# Mutating a minibinder against a DUF3782 domain-containing protein

The target is a DUF3782 domain-containing protein from Candidatus Calescamantes bacterium.

Target sequence: MKKQNKINVCPQRKIDRLSRVEKLVEKIVIEMIEPREFQRETTEQIRELRESIRELGESQKKTDEQLRKTGEQTRKIGIQLCESDKKFNKVIDSWGIFVGDKVIPFAEEFLRKRAFQKFQVVRD

Starting binder sequence: MKLKEIAEEFIELLVEVFDERMELYDQLYEHGEITEEEVEQLKEEGSDFFEEVEEHIEKVIEVIEELE

All structures and binding outcomes here are computational predictions, and none has been measured.

## Ile57 to Val, Leu67 to Phe

The first variant shortens binder Ile57, which rests on target Trp95, and enlarges Leu67, which lies against target Phe106, Ala107 and Phe110. The predicted effect is strongly negative. Both keep their partners and Phe67 adds target Leu111, but the binder shifts and its Leu24 leaves target Ile77. Either size change could be upsetting the fit.

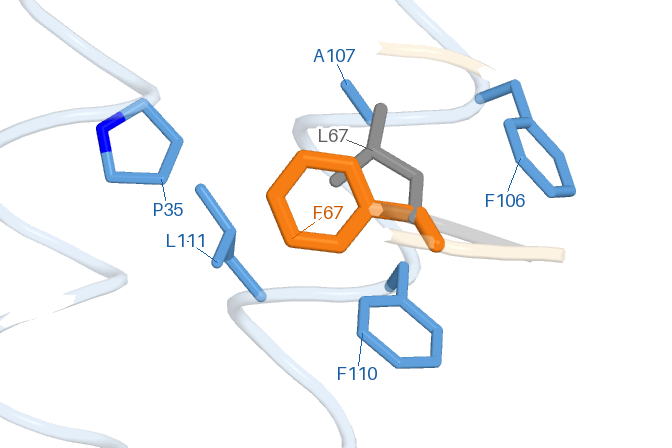
Leu67 to Phe, with the old side chain gray, the new one orange, and target residues including Phe106, Phe110 and Leu111 blue. These views use one predicted model apiece and draw its polar contacts as dashes; a bond that most other predictions lack is treated as absent in the text.

## Phe10 to Arg, Gln27 to His

Binder Phe10 sits among target Val91, Ser94, Trp95 and Phe98, while Gln27 touches target Ile77. Arginine and histidine in their places are predicted to destabilize the complex severely. No reliable binding mode emerges, but a charge in that largely hydrophobic site is the natural suspect.

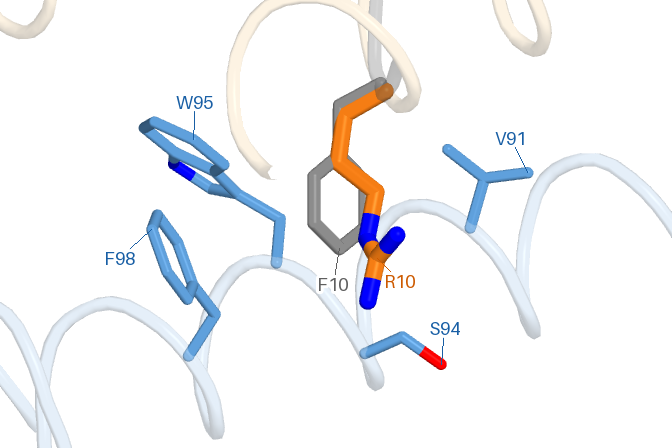
Phe10 to Arg, overlaid on the parent pose near target Val91, Trp95 and Phe98.

## Val15 to Tyr, Glu20 to Tyr, Ile34 to Asp

Of these binder residues, only Glu20 has a steady partner, forming a salt bridge with target Lys87. The mutations have a negative predicted effect. Tyr20 lies against target Ser84, and the binder moves, losing packing on target Val91 and Thr74. The missing charge pair may contribute, though the other mutations could act indirectly.

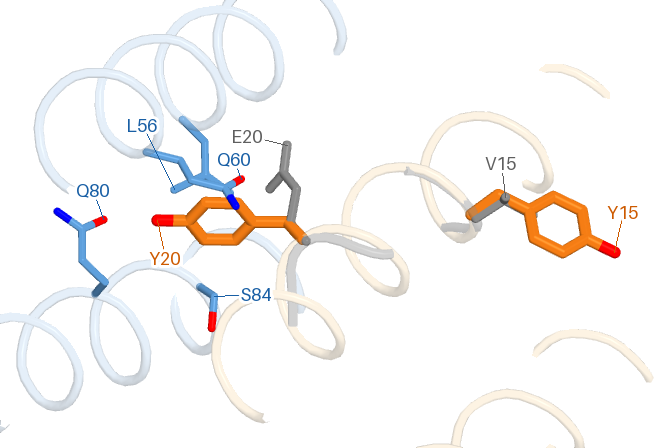
Glu20 to Tyr and Val15 to Tyr, with target Leu56, Gln60, Gln80 and Ser84.

## Glu54 to Tyr, Glu55 to Pro

These glutamates in the binder's second helix make no consistent contact with the target. Replacing them is predicted to destabilize the complex. The new residues also lack steady partners, so direct contacts do not explain it. Proline, which cannot donate a backbone hydrogen bond, may distort the helix and cause the accompanying shift in pose.

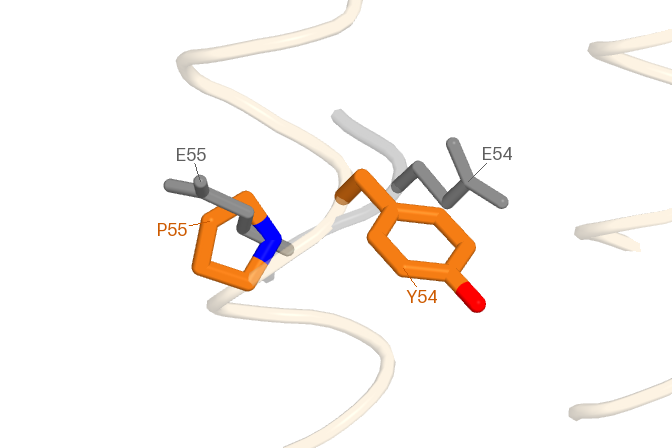
Glu54 to Tyr and Glu55 to Pro, with no target residue near enough to draw.

## Leu3 to Phe, Phe18 to Trp

Both binder side chains grow: Leu3, which touches target Phe98 and Phe106, and Phe18, which has no regular partner. The predicted effect is roughly neutral, and the parent sequence stays. Phe3 adds target Lys102 and Trp18 grazes target Gln60, apparently with little net benefit.

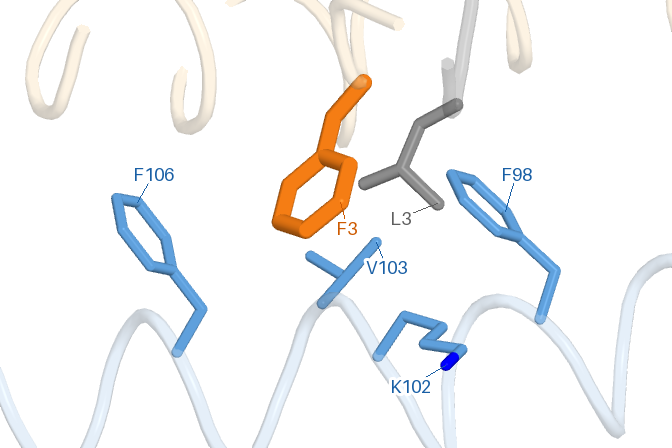
Leu3 to Phe among target Phe98, Lys102, Val103 and Phe106.

## Ile6 to Lys, Leu13 to His

Polar residues replace binder Ile6 and Leu13, which cover target Phe98 and Val91 respectively. Predicted stability hardly changes, and neither mutation is kept. Both replacements retain those partners, although binder Phe10 slips off target Val91. These sites may be exposed enough for a polar group to remain in water.

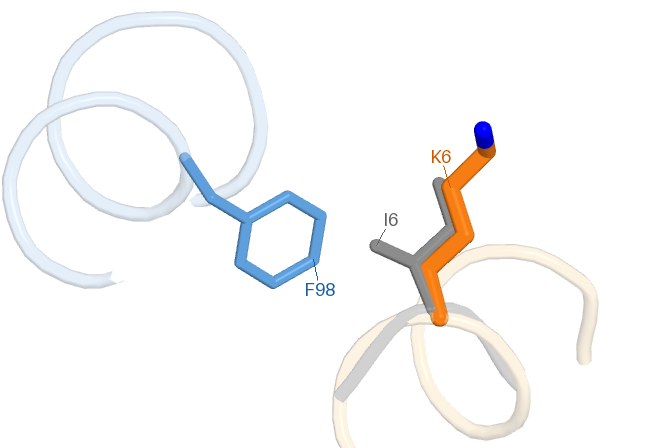
Ile6 to Lys beside target Phe98.

## Arg21 to Met, Phe49 to Arg, Leu67 to Met

Binder Arg21 forms salt bridges with target Asp64 and Asp85 and a hydrogen bond with Ser84. Binder Phe49 touches target Leu56 and Phe88, and binder Leu67 meets target Phe106, Ala107 and Phe110. Together the mutations are predicted to stabilize the complex, and this variant becomes the parent sequence.

Arg49 takes over the salt bridge to target Asp85, lies along Phe88 and hydrogen-bonds to Asn89. Met21 rests on target Ser84, and Met67 keeps the leucine's partners. In the adjusted pose, binder Glu20 gains a hydrogen bond to target Ser84 and binder Val53 reaches target Ile92. Arginine plausibly suits position 49 because it can cover a ring while serving two polar neighbours, but no mutation can be credited alone.

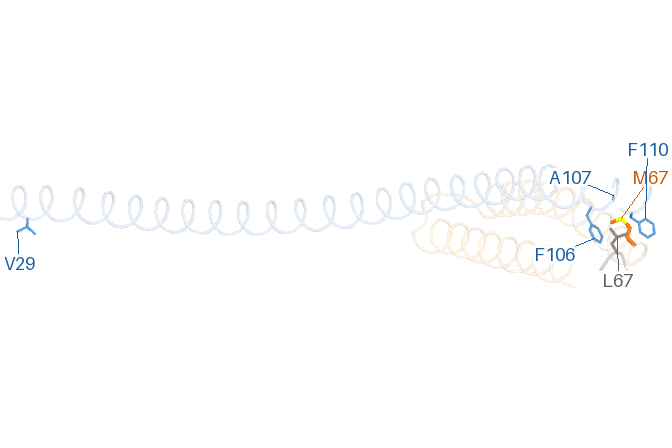
Leu67 to Met, with target Val29, Phe106, Ala107 and Phe110.

## Phe10 to Tyr, Tyr25 to Phe, Ile64 to Phe

In the new parent sequence, Phe10 contacts target Ser94, Trp95 and Phe98, while binder Tyr25 and Ile64 touch target Leu81 and Val103 respectively. The predicted effect of changing all three is strongly negative, and the binder cannot be placed with confidence. A buried hydroxyl at position 10 or crowding at 64 might be responsible.

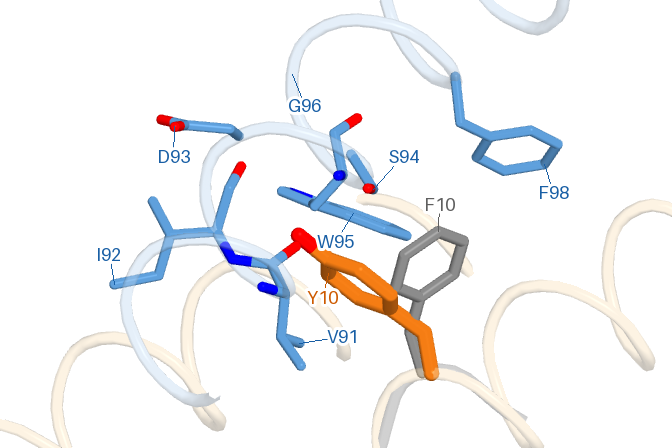
Phe10 to Tyr, overlaid on the parent pose near target Ser94, Trp95 and Phe98.

## Leu3 to Phe, Tyr25 to Trp, Ile64 to Arg

Larger side chains replace binder Leu3, on target Phe98 and Phe106, binder Tyr25, on target Leu81, and binder Ile64, on target Val103. This is predicted to destabilize the complex greatly, leaving no dependable pose. Phe3 was tolerated in an earlier pairing, so suspicion falls on the bulk of Trp25 or the charge of Arg64.

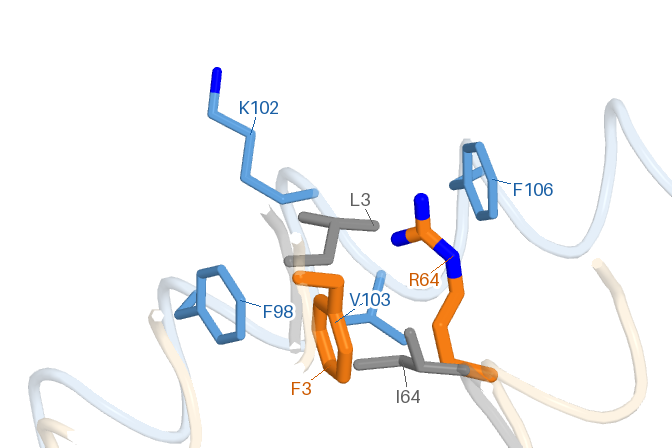
Leu3 to Phe and Ile64 to Arg, overlaid on the parent pose near target Phe98, Val103 and Phe106.

## Ala7 to Leu, Leu24 to Thr

Binder Ala7 faces target Trp95, and binder Leu24 spans target Ile77, Gln80 and Leu81. The two mutations have a large negative predicted effect, with no trustworthy structure to inspect. Leucine may not fit against the tryptophan, while threonine offers less reach and favors a helix less than the leucine it replaces.

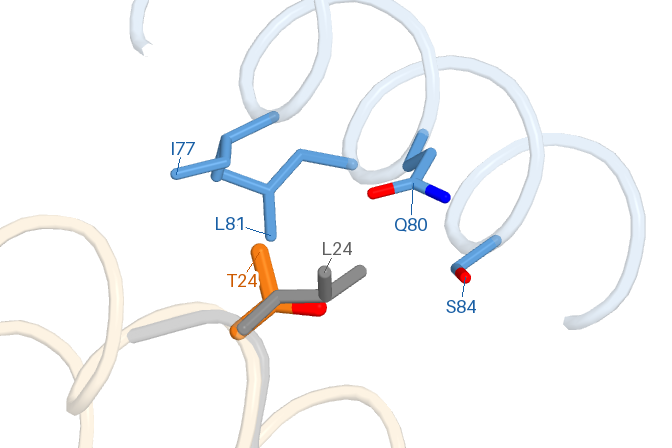
Leu24 to Thr, overlaid on the parent pose near target Ile77, Gln80 and Leu81.

## Leu14 to Glu, Tyr25 to Trp, Glu68 to Asp

Binder Leu14 lies on target Phe88 and Val91, binder Tyr25 touches target Leu81, and the binder's terminal Glu68 has no steady partner. The variant is predicted to destabilize the complex sharply, and its placement is uncertain. Burying a carboxylate at position 14 would be costly, although Trp25, now present in two poor variants, may share the blame.

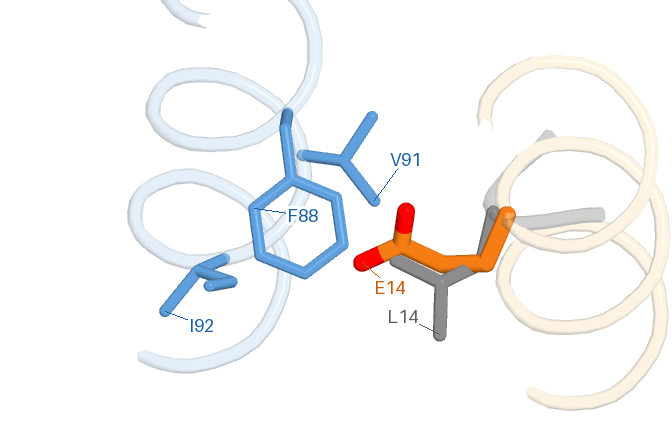
Leu14 to Glu, overlaid on the parent pose near target Phe88, Val91 and Ile92.

## Phe10 to Val, Glu20 to Asp, Val60 to Ala

Three binder side chains shrink. Phe10 contacts target Ser94, Trp95 and Phe98; Glu20 bonds to target Ser84 and Lys87; and Val60 touches target Trp95 and Val103. The predicted effect is strongly negative, and no convincing pose results. Trimming probably leaves gaps around target Trp95, and aspartate may fall short of the polar partners.

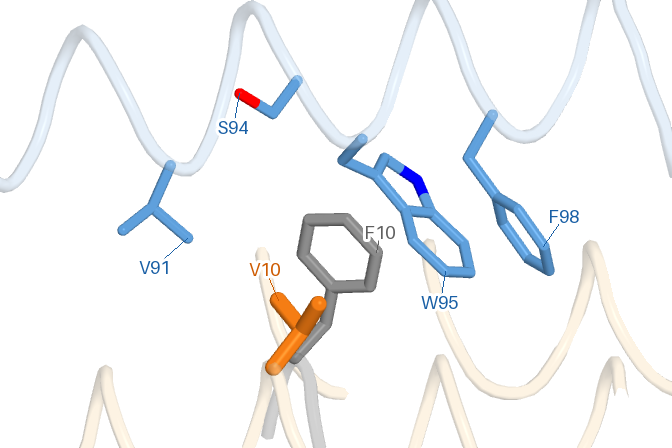
Phe10 to Val, overlaid on the parent pose near target Ser94, Trp95 and Phe98.

## Leu3 to Met, Ile6 to Tyr, Val17 to Gln

Binder Leu3 and Ile6 share target Phe98, with Leu3 also on target Phe106, while binder Val17 meets target Lys87 and Phe88. These mutations are predicted to destabilize the complex substantially. All three sites keep their partners, and Met3 adds target Lys102 and Val103. However, binder Phe10 trades target Phe98 for Val91, and binder Glu20 loses its hydrogen bond to target Ser84. Tyr6 and Gln17 may be disturbing their neighbours.

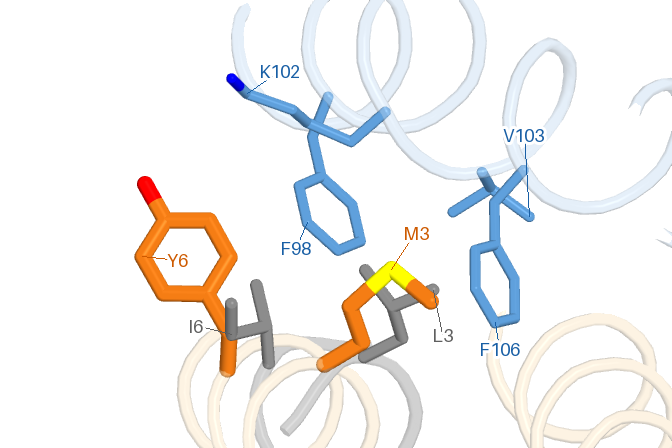
Leu3 to Met and Ile6 to Tyr, with target Phe98, Lys102, Val103 and Phe106.

## His31 to Leu, Glu33 to Ser

His31, at the end of the binder's first helix, hydrogen-bonds to target Gln73. Glu33, in the following loop, touches and hydrogen-bonds to target Thr74. The predicted effect of the pair is positive, and both mutations join the parent sequence.

Leu31 now leans against target Gln73, Ser33 preserves both interactions with target Thr74, and binder Met21 gains contact with target Asp85. Serine may supply the hydrogen bond without the cost of fixing a long, charged side chain, and leucine suits a helix, but their contributions cannot be separated.

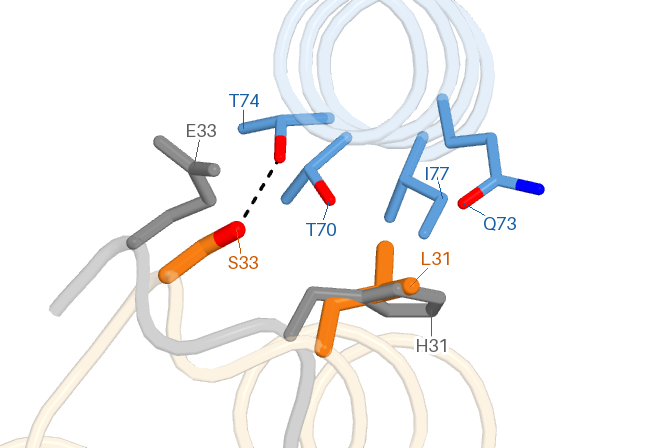
His31 to Leu and Glu33 to Ser, with target Thr70, Gln73, Thr74 and Ile77.

## Leu24 to Lys, Phe50 to Trp, Val53 to Phe

Binder Leu24 covers target Ile77, Gln80 and Leu81. On the binder's second helix, Phe50 brushes target Phe88 and Val53 meets target Ile92. The combination is predicted to destabilize the complex. Lys24 keeps its partners, Trp50 contacts target Phe38 and Phe88, and Phe53 adds target Pro35 and Trp95, while binder Met21 leaves target Asp85. The contacts offer no clear explanation, though the larger rings may strain the fit.

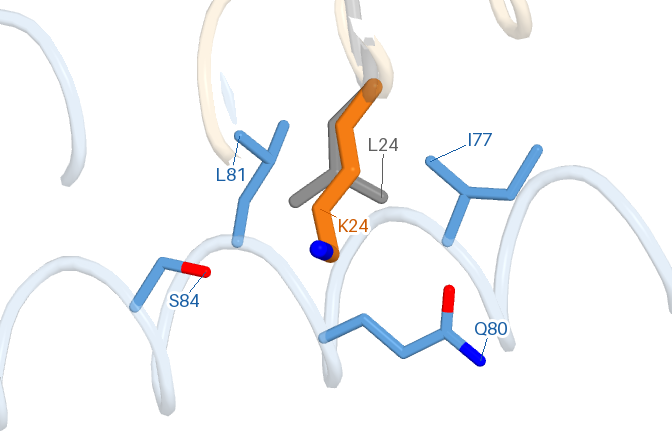
Leu24 to Lys, with target Ile77, Gln80, Leu81 and Ser84.

## Glu20 to Phe, Leu24 to Ile, Leu28 to Tyr

These binder residues occupy successive helical turns: Glu20 bonds to target Ser84 and Lys87; Leu24 covers target Ile77, Gln80 and Leu81; and Leu28 touches target Thr74 and Ile77. The predicted effect is strongly negative. The binder shifts, with Phe20 reaching target Ile53 and Leu56, Ile24 retaining only target Leu81, and Tyr28 hydrogen-bonding to the backbone of target Gly78. The new interactions apparently cannot repay the lost salt bridge and packing.

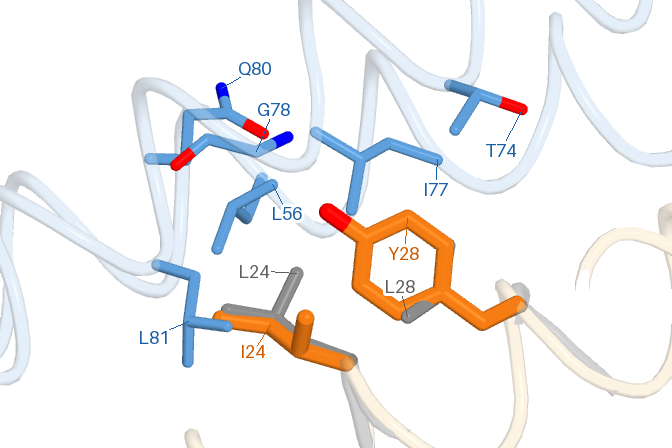
Leu24 to Ile and Leu28 to Tyr, near target Thr74, Ile77, Gly78 and Leu81.

## Leu31 to Met, Arg49 to Met

Methionine replaces both binder Leu31, on target Gln73, and binder Arg49, which engages target Asp85, Phe88 and Asn89. The variant is predicted to destabilize the complex. Met31 spreads onto target Thr70, Thr74 and Ile77, though binder Ser33 loses its packing there. Met49 retains only target Phe88. Losing arginine's salt bridge and hydrogen bond is the likeliest cost, consistent with the gain that accompanied its arrival.

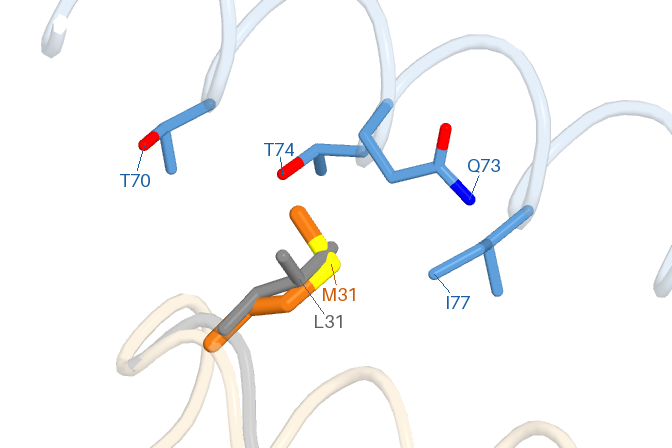
Leu31 to Met, with target Thr70, Gln73, Thr74 and Ile77.

## Ile6 to Gln, Leu24 to Lys

Long polar side chains replace binder Ile6, on target Phe98, and binder Leu24, on target Ile77, Gln80 and Leu81. The predicted effect is about neutral, so the parent sequence stands. Both keep their partners, and other binder residues gain contacts with target Leu81, Phe98 and Lys102. Their methylene groups can probably substitute for hydrophobic side chains, which suggests that the larger rings were the trouble in the earlier Lys24 variant.

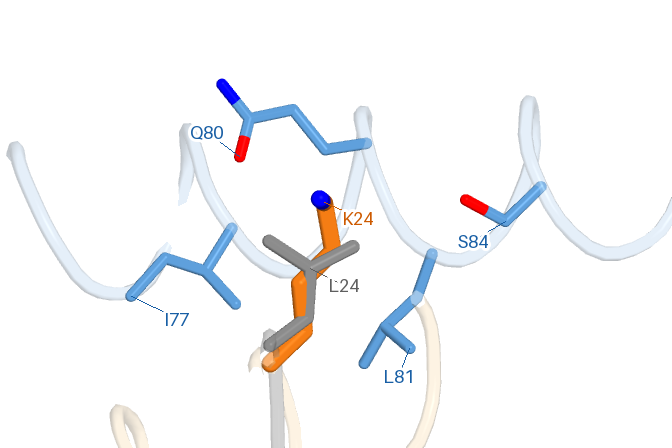
Leu24 to Lys beside target Ile77, Gln80, Leu81 and Ser84.

## What the target wants from a binder

The best design carries Arg21 to Met, His31 to Leu, Glu33 to Ser, Phe49 to Arg and Leu67 to Met. Its interface is confidently modelled, and its complex is predicted to be far more stable than the starting one.

Final sequence: MKLKEIAEEFIELLVEVFDEMMELYDQLYELGSITEEEVEQLKEEGSDRFEEVEEHIEKVIEVIEEME

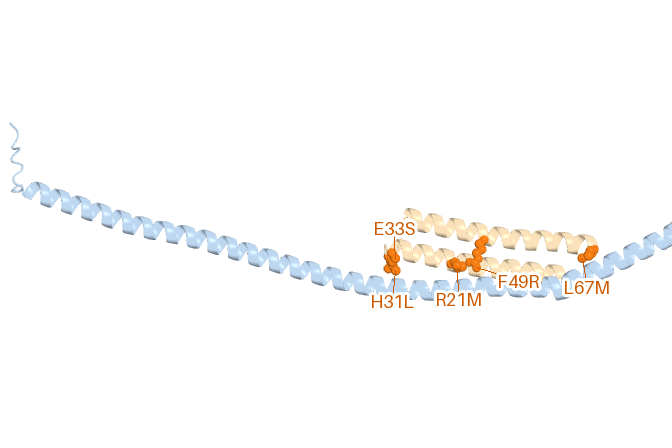
The final complex, with the target pale blue, the binder pale orange and the mutated side chains as orange spheres.

The predictions favor two binder helices fitted closely around the target's hydrophobic stripe. Binder Ala7, Phe10, Ile57 and Val60 surround target Trp95, with a hydrogen bond from binder His56. Binder Leu14 and Val17 cover target Phe88, while binder Leu3, Ile64 and Met67 cover the target stretch from Phe98 to Phe110. Nonpolar side chains of about the present size look safest there, particularly Phe10, although every mutation was tested in company.

Along the target's more polar stretch, the favored binder has glutamate at 20 for target Ser84 and Lys87, and arginine at 49, together with methionine at 21, for target Asp85 and Asn89. Leucine at 31 and serine at 33 suit target Gln73 and Thr74. Binder positions 6, 13 and 24 appear to accept polar residues long enough to preserve the packing.

The predictions argue against charges in the hydrophobic core, proline within a helix, removing the salt bridges at 20 and 49, and adding bulk merely to touch more of the target.